Target, a Zn-dependent hydrolase (possibly a single domain of it): MLKNIKWFGQSGIKISTDKISIYVDPFMLKQSDKADIILITHDHPDHYSEKDIVKLKTNNQIIIAPFNINDTNIMLLPGNSITVKGIKIEAVPAYNIVKTNHPKSKNYAGFIITIDGVKIYHAGDTEKIPEMNNIQCDIAFLPLGQTYTMNTVAEAIDAALATKTKIAIPFHFGLAEGTLDDAKKFVSELTKKGVKSFIMKQE

Starting binder, a nanobody (VHH) of 116 residues: EVKLVESGGGLVQPGGSLRLSCAASGSISSYLFMGWYRQTPGKQRDLVADIFINGNTLYGDSVKGRFTISRDNTKNTVYLQMNSLKPEDTAVYYCYGFLGGRRDYWGQGTQVTVSS

Co-folded model of the target and the binder:
């Protein structure tokens, strides 16, 4: 049973069930914890942080990424899915069209995580891309910033609408790109459009 | 199989308080959000308050500062504390839960009437 979702800053989230903890892009963690599953969207340092992954070490841990981290990780490229520990994980495209930091040719990923029929979309670092029209989710985490990921706040809003999500959460702001005011605009405009949205507490 | 049962509605004078309860037949900690909505005759249901899985809350503009949503996961109950009630708060109040996918649930509603 899904129990909680927490945000740690940038794109780092924790999804908790009664039995399993899942981290995606753990970064700047303040405390040690145990993660049964770690998902990494791409190899940039604010998403693939070895020192934060070490803080999450536990027996029988599974690490999934669209690139090789070590001989024991599962390599999951966009377009593919796997079920581990009863959790369905789909890798989906994440890339820039205008900006250059996340080329499509690098096969960087977002993830759709399904827990008891709840679909959680972590977009990774991306602009609005055509593939988002085919993503269906209940809650979407979308990057918000104008330097490396989305080109405008309006683009991030349009990305949320493309996924037909009930809940849209901005992240990837307030450090390297994007501002709190950008996040407030994202929340306000989506709320007007009937999509629930809020700024998560950074843990 | 999932049931949401409201209680605590009734008649109250302007300036008074009521506490609504919504008891769920399953664990409320699994809901992406739960909330309270209200409806007056001839109008659509309006948001009163939401509480999200992570504890964040949202309120309708007309109730901010007067109403508080909370939950008790051990009792599988969501509450709406309504203070400084006004005649315009008169409505049927519905509990709502969104479990994800196409799994959303409404309670039967409880009448709140604010009148002298």
């Amino acid at each position: 049973m899904l129990k909680n979702i927490k945000w740690f800053g940038q794109s780092g989230i924790k999804i908790s069930t009664d039995k399993i903890s899942i981290y995606v892009d753990p970064f700047m963690l303040k405390q040690s914890d145990k993660a049964d599953i770690i998902l990494i969207t791409h190899d940039h340092p604010d998403h693939y942080s070895e020192k934060d992954i070490v803080k999450l070490k536990t027996n029988n841990q599974i690490i999934i990424a669209p690139f090789n981290i070590n001989d024991t990780n599962i390599m999951l490229l966009p377009g593919n899915s796997i079920t581990v520990k009863g959790i369905k994980i789909e890798a989906v495209p994440a890339y820039n069209i205008v900006k250059t930091n996340h080329p499509k040719s690098k096969n960087y990923a977002g993830f759709i995580i399904t827990i008891d029929g709840v679909k959680i979309y972590h977009a990774g670092d991306t602009e609005k891309i055509p593939e988002m029209n085919n993503i269906q989710c209940d809650i979407a985490f979308l990057p918000l910033g104008q330097t490396y990921t989305m080109n405008t706040v309006a683009e991030a809003i349009d990305a949320a609408l493309a996924t037909k999500t009930k809940i849209a959460i901005p992240f990837h702001f307030g450090l390297a790109e994007g501002t709190l005011d950008d996040a407030k605009k994202f929340v306000s405009e989506l709320t007007k459009k009937g999509v629930k949205s809020f700024i998560m507490k950074q843990e | 199989e999932v049931k949401l049962v409201e209680s605590g509605g009734g008649l109250v004078q302007p300036g008074g308080s009521l506490r609504l309860s919504c008891a769920a037949s399953g664990s409320i900690s699994s809901y992406l959000f739960m909330g309270w909505y209200r409806q007056t005759p001839g109008k659509q249901r309006d948001l009163v308050a939401d509480i999200f899985i992570n504890g964040n809350t949202l309120y309708g503009d007309s109730v901010k500062g007067r109403f508080t949503i909370s939950r008790d996961n051990t009792k599988n109950t969501v509450y709406l504390q309504m203070n400084s009630l006004k005649p315009e708060d008169t409505a049927v109040y519905y509990c709502y839960g969104f479990l994800g996918g196409r799994r959303d649930y409404w309670g039967q509603g409880t009448q709140v009437t604010v009148s002298s």

The site on the target combined strand residues (K3, N4, I5, V118, I139 and I167) with surrounding loop residues, among them D116, D138, K166, K196, F198 and M200. It thus offered both hydrophobic side chains and charged ones. Residues are numbered sequentially along each chain, so nanobody positions do not follow an antibody numbering scheme.

In the starting complex, the binder's CDR1 placed L32 against target V118 and I167, and F33 against K166, I167 and K196. From CDR2, F52, N54 and N56 gathered around target F198, while I53 lay along the target's N-terminal residues. Binder Y37 and D50 made a hydrogen bond and a salt bridge, respectively, to target K196, and CDR3 reached target D116, D138 and K166.

Every structure and binding outcome here was predicted by computer, and none was measured. Each trial made one mutation in the best design so far, called the parent.

## Trial 1: R103Q

Under R103Q, in CDR3, predicted affinity for the target went down. The arginine had hydrogen-bonded to the backbone of target D116, whereas glutamine found no lasting partner, probably because it is shorter and uncharged. Binder N56 gained a hydrogen bond to the backbone of target K201, but binder D50 packed less closely against target K196. R103 was retained.

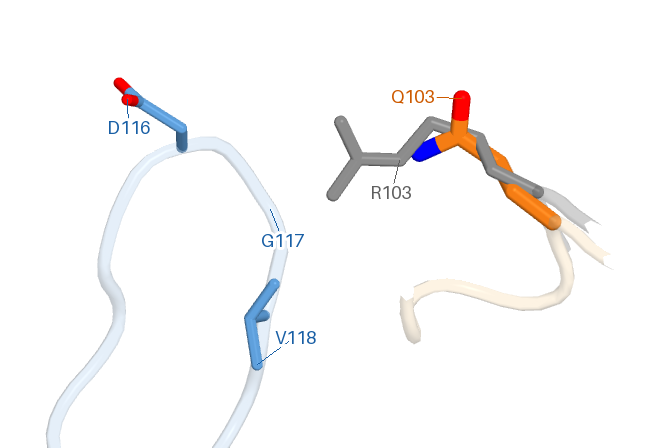
R103Q beside target D116, G117 and V118, with the old side chain in gray, the new one in orange and target residues in blue. In every panel, a dashed line is a polar contact in that particular model; a bond that most other predictions lack is treated as absent in the text.

## Trial 2: I53F

Within the binder's CDR2, the I53F change increased predicted affinity. Isoleucine had rested against target L2, K3 and N4, while phenylalanine reached I5, I139 and F198. The ring seems to have traded a partly polar surface for a more hydrophobic one, outweighing the loss of packing between binder N54 and target M200. This variant became the parent.

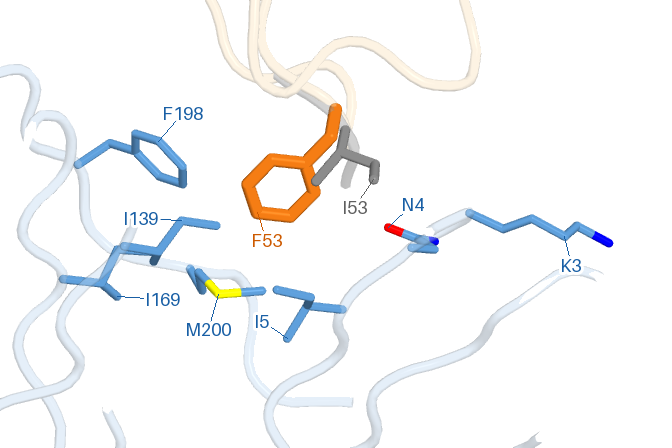
I53F with target K3, N4, I5, I139, F198 and M200.

## Trial 3: F53W

For the F53W variant, binding was expected to be stronger than the parent's. Tryptophan kept the contacts with target I5, I139 and F198, extended them to N4, I167 and M200, and hydrogen-bonded to the backbone of I5. An indole offers a broader face than a phenyl ring, along with an NH donor, and both plausibly helped. W53 was carried forward.

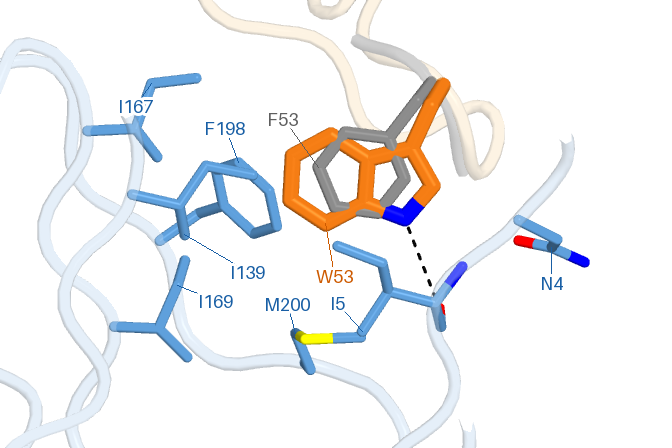
F53W among target N4, I5, I139, I167, F198 and M200.

## Trial 4: W53V

W53V was predicted to be unfavorable for binding. Valine met only target L2 and K3, much like the original isoleucine, giving up the hydrophobic cluster and the hydrogen bond to I5. New contacts from binder L32 to target D138 and from binder L58 to target F198 did not compensate. A short branched side chain apparently could not reach far enough, and W53 stayed.

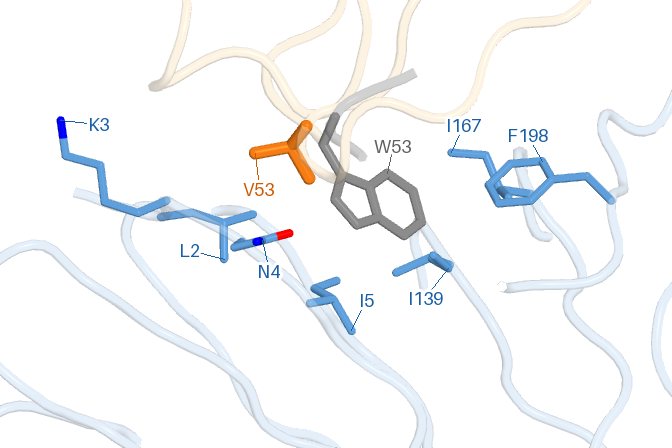
W53V with target L2, K3, I5, I139, I167 and F198.

## Trial 5: N54F

The takeaway for N54F, in CDR2, was that predicted binding deteriorated sharply. Asparagine had only grazed target F198 and M200, and phenylalanine did settle against F198. Next door, however, binder W53 lost its packing with target I167 and M200, and exchanged its hydrogen bond to the I5 backbone for one to N4. The added ring may have dislodged a more valuable neighbor. N54 was kept.

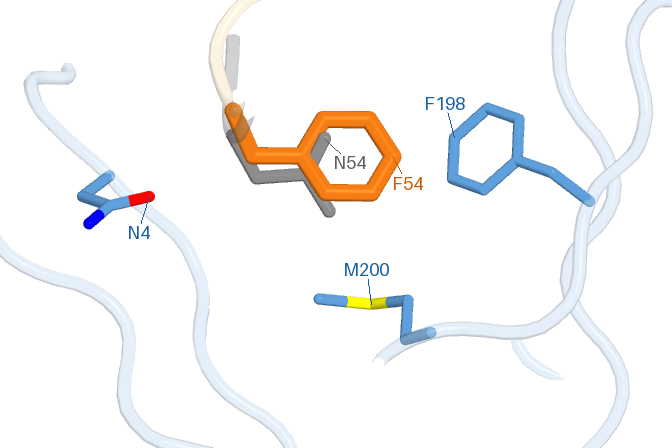
N54F near target N4, F198 and M200.

## Trial 6: F33Q

Calculations indicated that F33Q, in CDR1, strongly disfavored complex formation. Phenylalanine had lain against target K166, I167 and K196, where a ring can cover both the isoleucine and the hydrocarbon stems of the lysines. The variant could not be placed reliably on the target, so its contacts are unknown. Polar, flexible glutamine presumably could not replace that nonpolar face, and F33 remained.

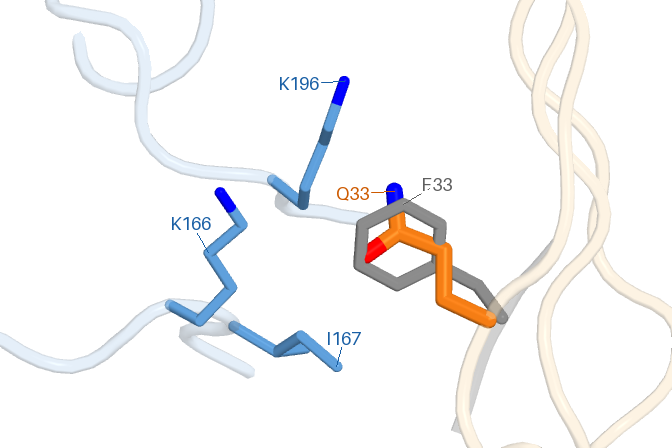
F33Q, with the variant laid onto the parent's pose, beside target K166, I167 and K196.

## Trial 7: N56V

Under N56V, in CDR2, computed affinity went up. Both side chains sat against target F198, so the contacts alone did not explain the gain. One reasonable inference is that a compact nonpolar group suits an aromatic surface better than an amide, which pays to shed its water. The new parent carried W53 and V56.

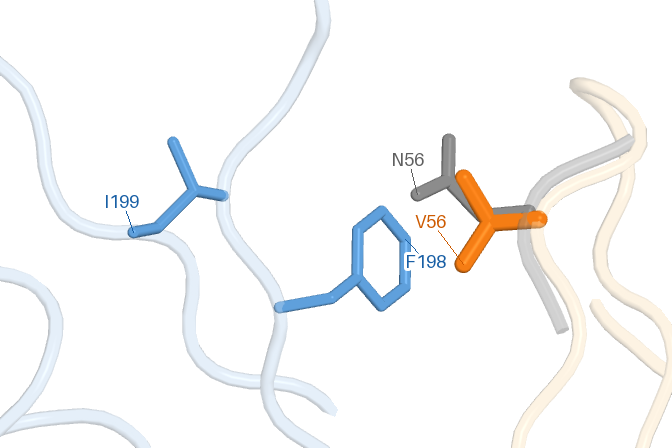
N56V next to target F198 and I199.

## Trial 8: N54Y

The N54Y change greatly decreased the binder's predicted affinity. Asparagine's light contact with target F198 and M200 gave way to equally marginal contact with N4 and K201, which does little to explain so large a drop. Together with N54F, the result suggested that this position accommodates a bulky ring poorly. The parent kept N54.

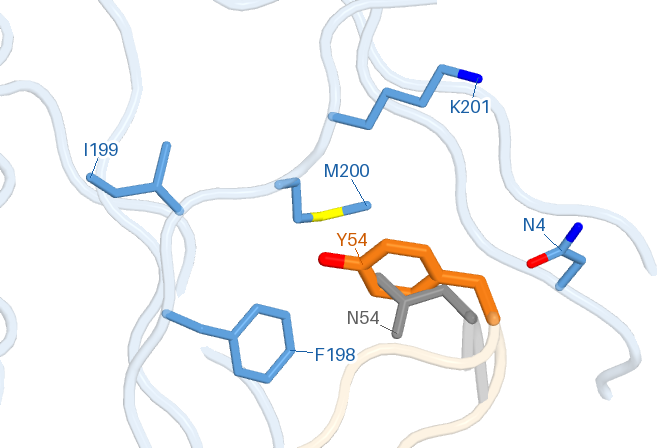
N54Y with target N4, F198, M200 and K201.

## Trial 9: F98A

For the F98A variant, altered in CDR3, binding was expected to be much weaker than the parent's. The ring had leaned on target D138 and K166, and alanine held neither. The losses spread: binder L32 left target I167, binder F33 left K166, and the backbone of binder G101 lost its hydrogen bond to D138.

Binder S29 gained contact with target D116, and binder D104 formed a salt bridge with K166, without making up the difference. The ring probably supported the surrounding interface as well as making its own contacts. F98 was retained.

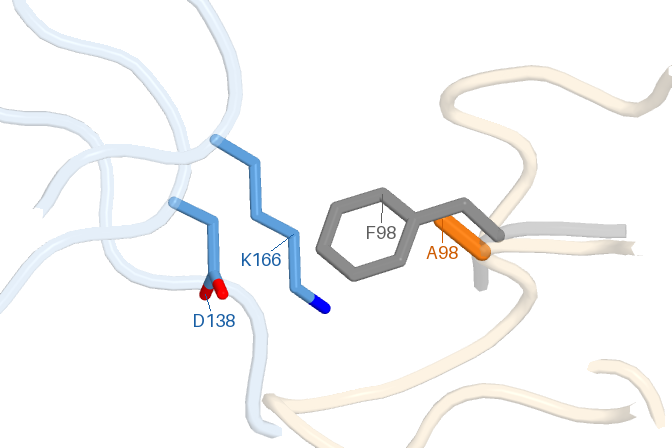
F98A beside target D138 and K166.

## Trial 10: F52D

F52D, in CDR2, was predicted to be highly unfavorable for binding. Phenylalanine had bridged target I167, K196 and F198, and with aspartate the model found no trustworthy arrangement of the complex. Although a carboxylate might in principle pair with K196, it would also bring charge against two hydrophobic residues while removing the ring, a likely reason for the drop. F52 stayed.

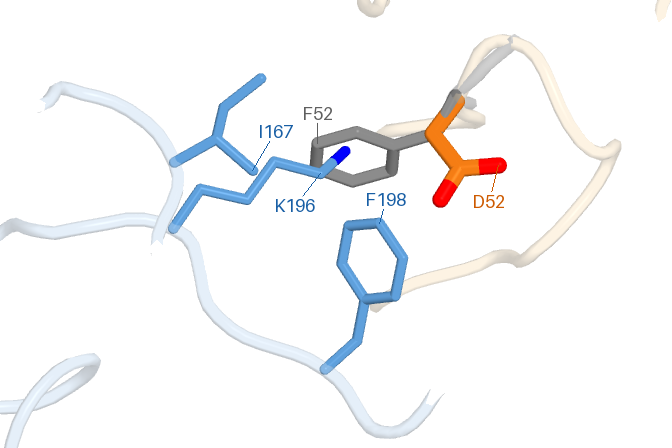
F52D with target I167, K196 and F198.

## Trial 11: F98Y

With F98Y, the takeaway was that predicted binding held steady. Tyrosine preserved the packing against target D138 and K166 and added a hydrogen bond to D138. That bond may only have repaid the cost of taking both groups out of water. Read alongside F98A, this pointed to the ring as the useful feature. The parent kept F98.

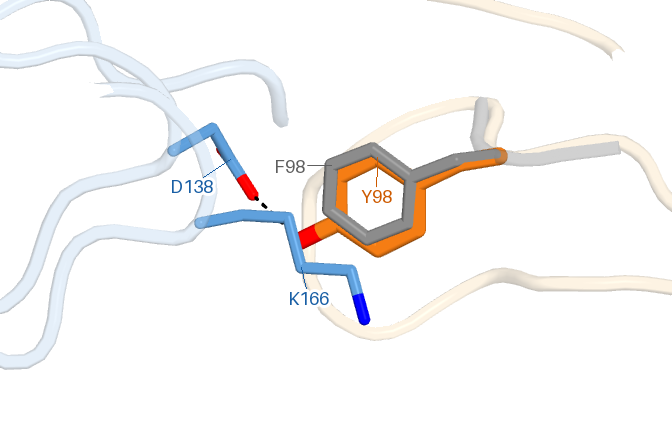
F98Y beside target D138 and K166.

## Trial 12: R102K

Calculations indicated that R102K, in CDR3, was about neutral toward complex formation. Arginine and lysine each made only glancing contact with target D138. Exchanging one positive side chain for another at the rim evidently changed little, and R102 remained.

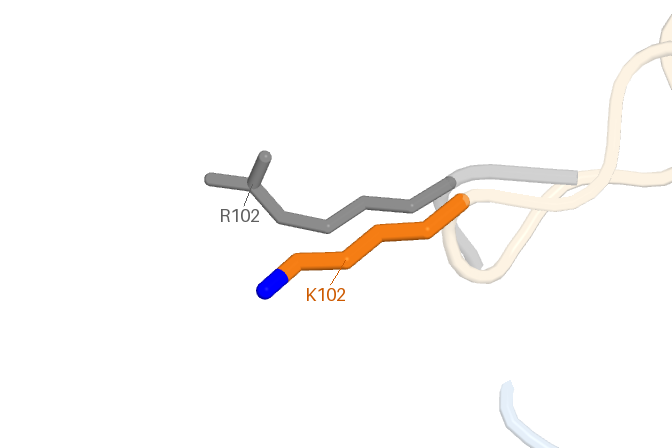
R102K, with no target residue close enough to be drawn.

## Trial 13: V56R

Under V56R, modelled affinity went down. Arginine still lay against target F198, as valine had, and added a hydrogen bond to the backbone of I199, so the contacts did not account for the loss. Its charge and flexibility may have cost more than the bond returned, consistent with valine also outperforming polar asparagine. V56 was kept.

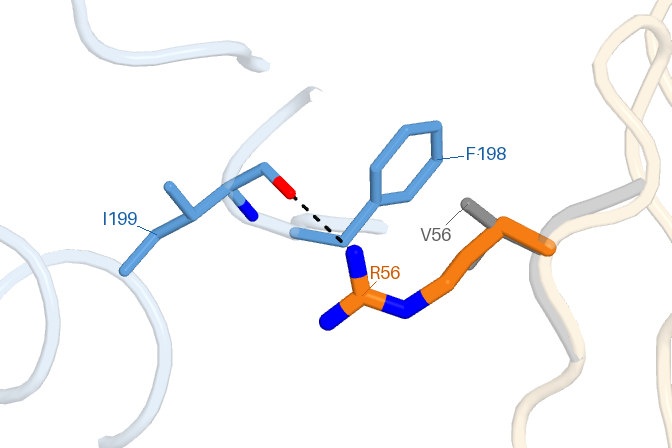
V56R next to target F198 and I199.

## Trial 14: W53F

The W53F change, which revisited phenylalanine with V56 now present, decreased predicted affinity. The smaller ring retained target N4, I5 and I139 but lost I167, F198, M200 and the hydrogen bond to the I5 backbone. Binder L32 also slipped away from target I167. Tryptophan was thus preferred with either residue at binder position 56, and it stayed.

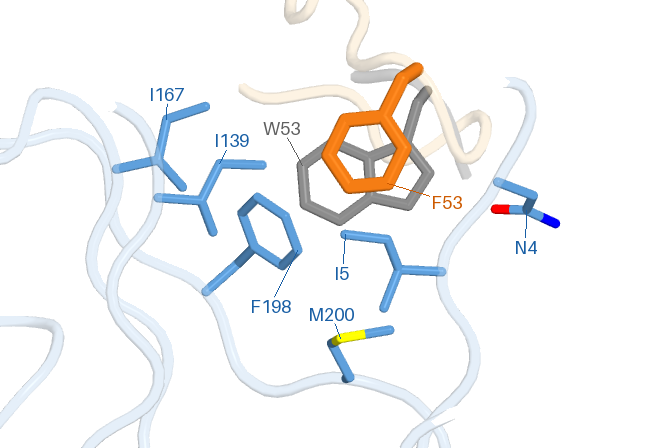
W53F among target N4, I5, I139, I167, F198 and M200.

## Trial 15: F52V

For the F52V variant, binding was expected to be far weaker than the parent's. Valine kept target F198 but lost I167 and K196, although binder L58 now met K196. Binder L32 lost target I167, binder F33 lost K166, and binder W53 lost its hydrogen bond to I5. Given F52D as well, this position seemed to need the ring's size and shape, with hydrophobicity alone being insufficient. F52 remained.

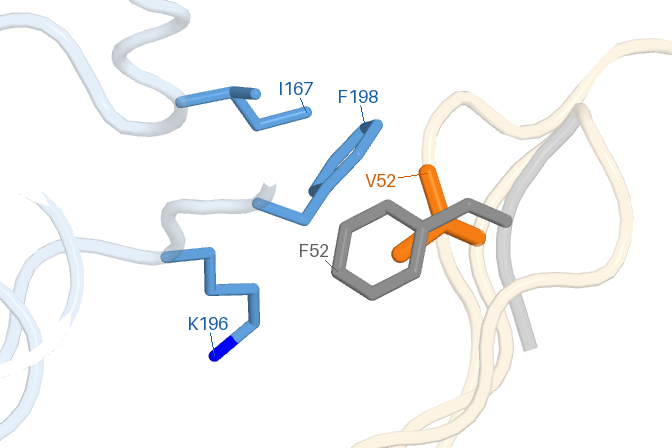
F52V with target I167, K196 and F198.

## Trial 16: L99R

L99R, in CDR3, was predicted to be roughly neutral for binding. Like leucine, arginine only brushed target V118, and it formed no salt bridge with nearby target D116. Binder Y96 gained a hydrogen bond to target K166 with no clear benefit. The position appeared peripheral, and L99 was retained.

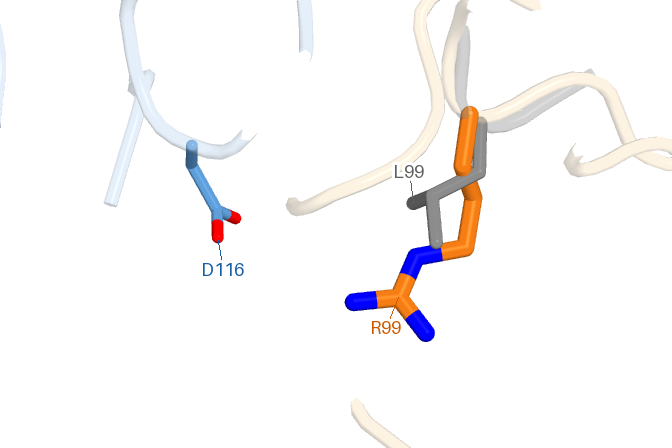
L99R near target D116.

## Trial 17: L99Y

For L99Y, the takeaway was that computed binding held steady. Tyrosine turned leucine's slight contact with target V118 into real packing and hydrogen-bonded to target D116. These additions brought no clear gain, perhaps because contacts at an exposed edge compete with water. The parent kept L99.

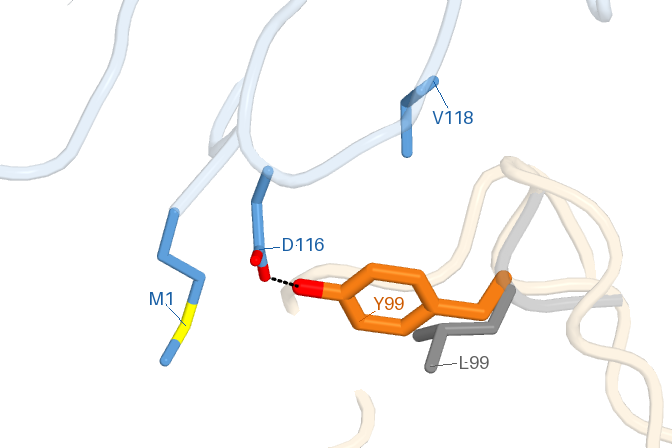
L99Y with target M1, D116 and V118.

## Trial 18: G100H

Calculations indicated that G100H, in CDR3, strongly disfavored complex formation. Glycine had sat just within reach of target V118 and D138. Histidine pressed against D116 and V118, while binder R103 lost its hydrogen bond to the D116 backbone, as in R103Q. The new side chain may have crowded the loop or ruled out a conformation open to glycine. G100 stayed.

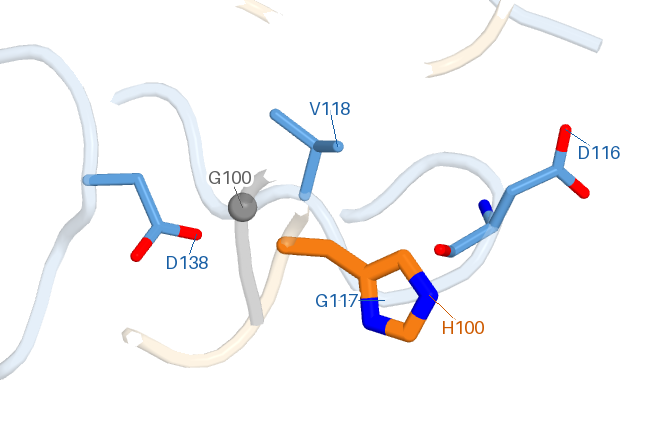
G100H with target D116, G117, V118 and D138.

## The final design

The best design was the one from trial 7, differing from the start by I53W and N56V. It was predicted to bind far better than the starting nanobody, and its interface was modelled with confidence.

Final binder: EVKLVESGGGLVQPGGSLRLSCAASGSISSYLFMGWYRQTPGKQRDLVADIFWNGVTLYGDSVKGRFTISRDNTKNTVYLQMNSLKPEDTAVYYCYGFLGGRRDYWGQGTQVTVSS

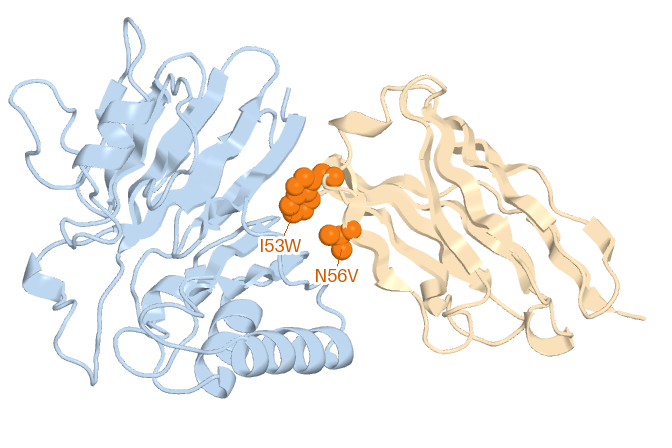
The whole final complex, with the target in pale blue, the binder in pale orange and the side chains changed by I53W and N56V as orange spheres.

## What this target wants from a binder

The predictions favored an interface built on aromatic side chains. At binder position 53, tryptophan did best of those tried, covering target I5, I139, I167, F198 and M200 and hydrogen-bonding to the I5 backbone. They also favored phenylalanine at binder positions 33 and 52, around target I167 and K196, and either phenylalanine or tyrosine at 98, against target D138 and K166.

Around this core, the predictions preferred compact, nonpolar valine at binder position 56, against target F198, and arginine at 103, reaching the backbone of target D116. Binder L32, Y37, D50 and G101 also made contacts in the final model, but were never mutated. Binder positions 99 and 102 tolerated the substitutions tried.

The predictions argued against replacing the core rings with smaller or polar side chains, and against putting bulky rings in place of binder N54 or G100. An added contact or hydrogen bond was no guarantee of better predicted binding, especially when a neighboring residue lost its hold on the target.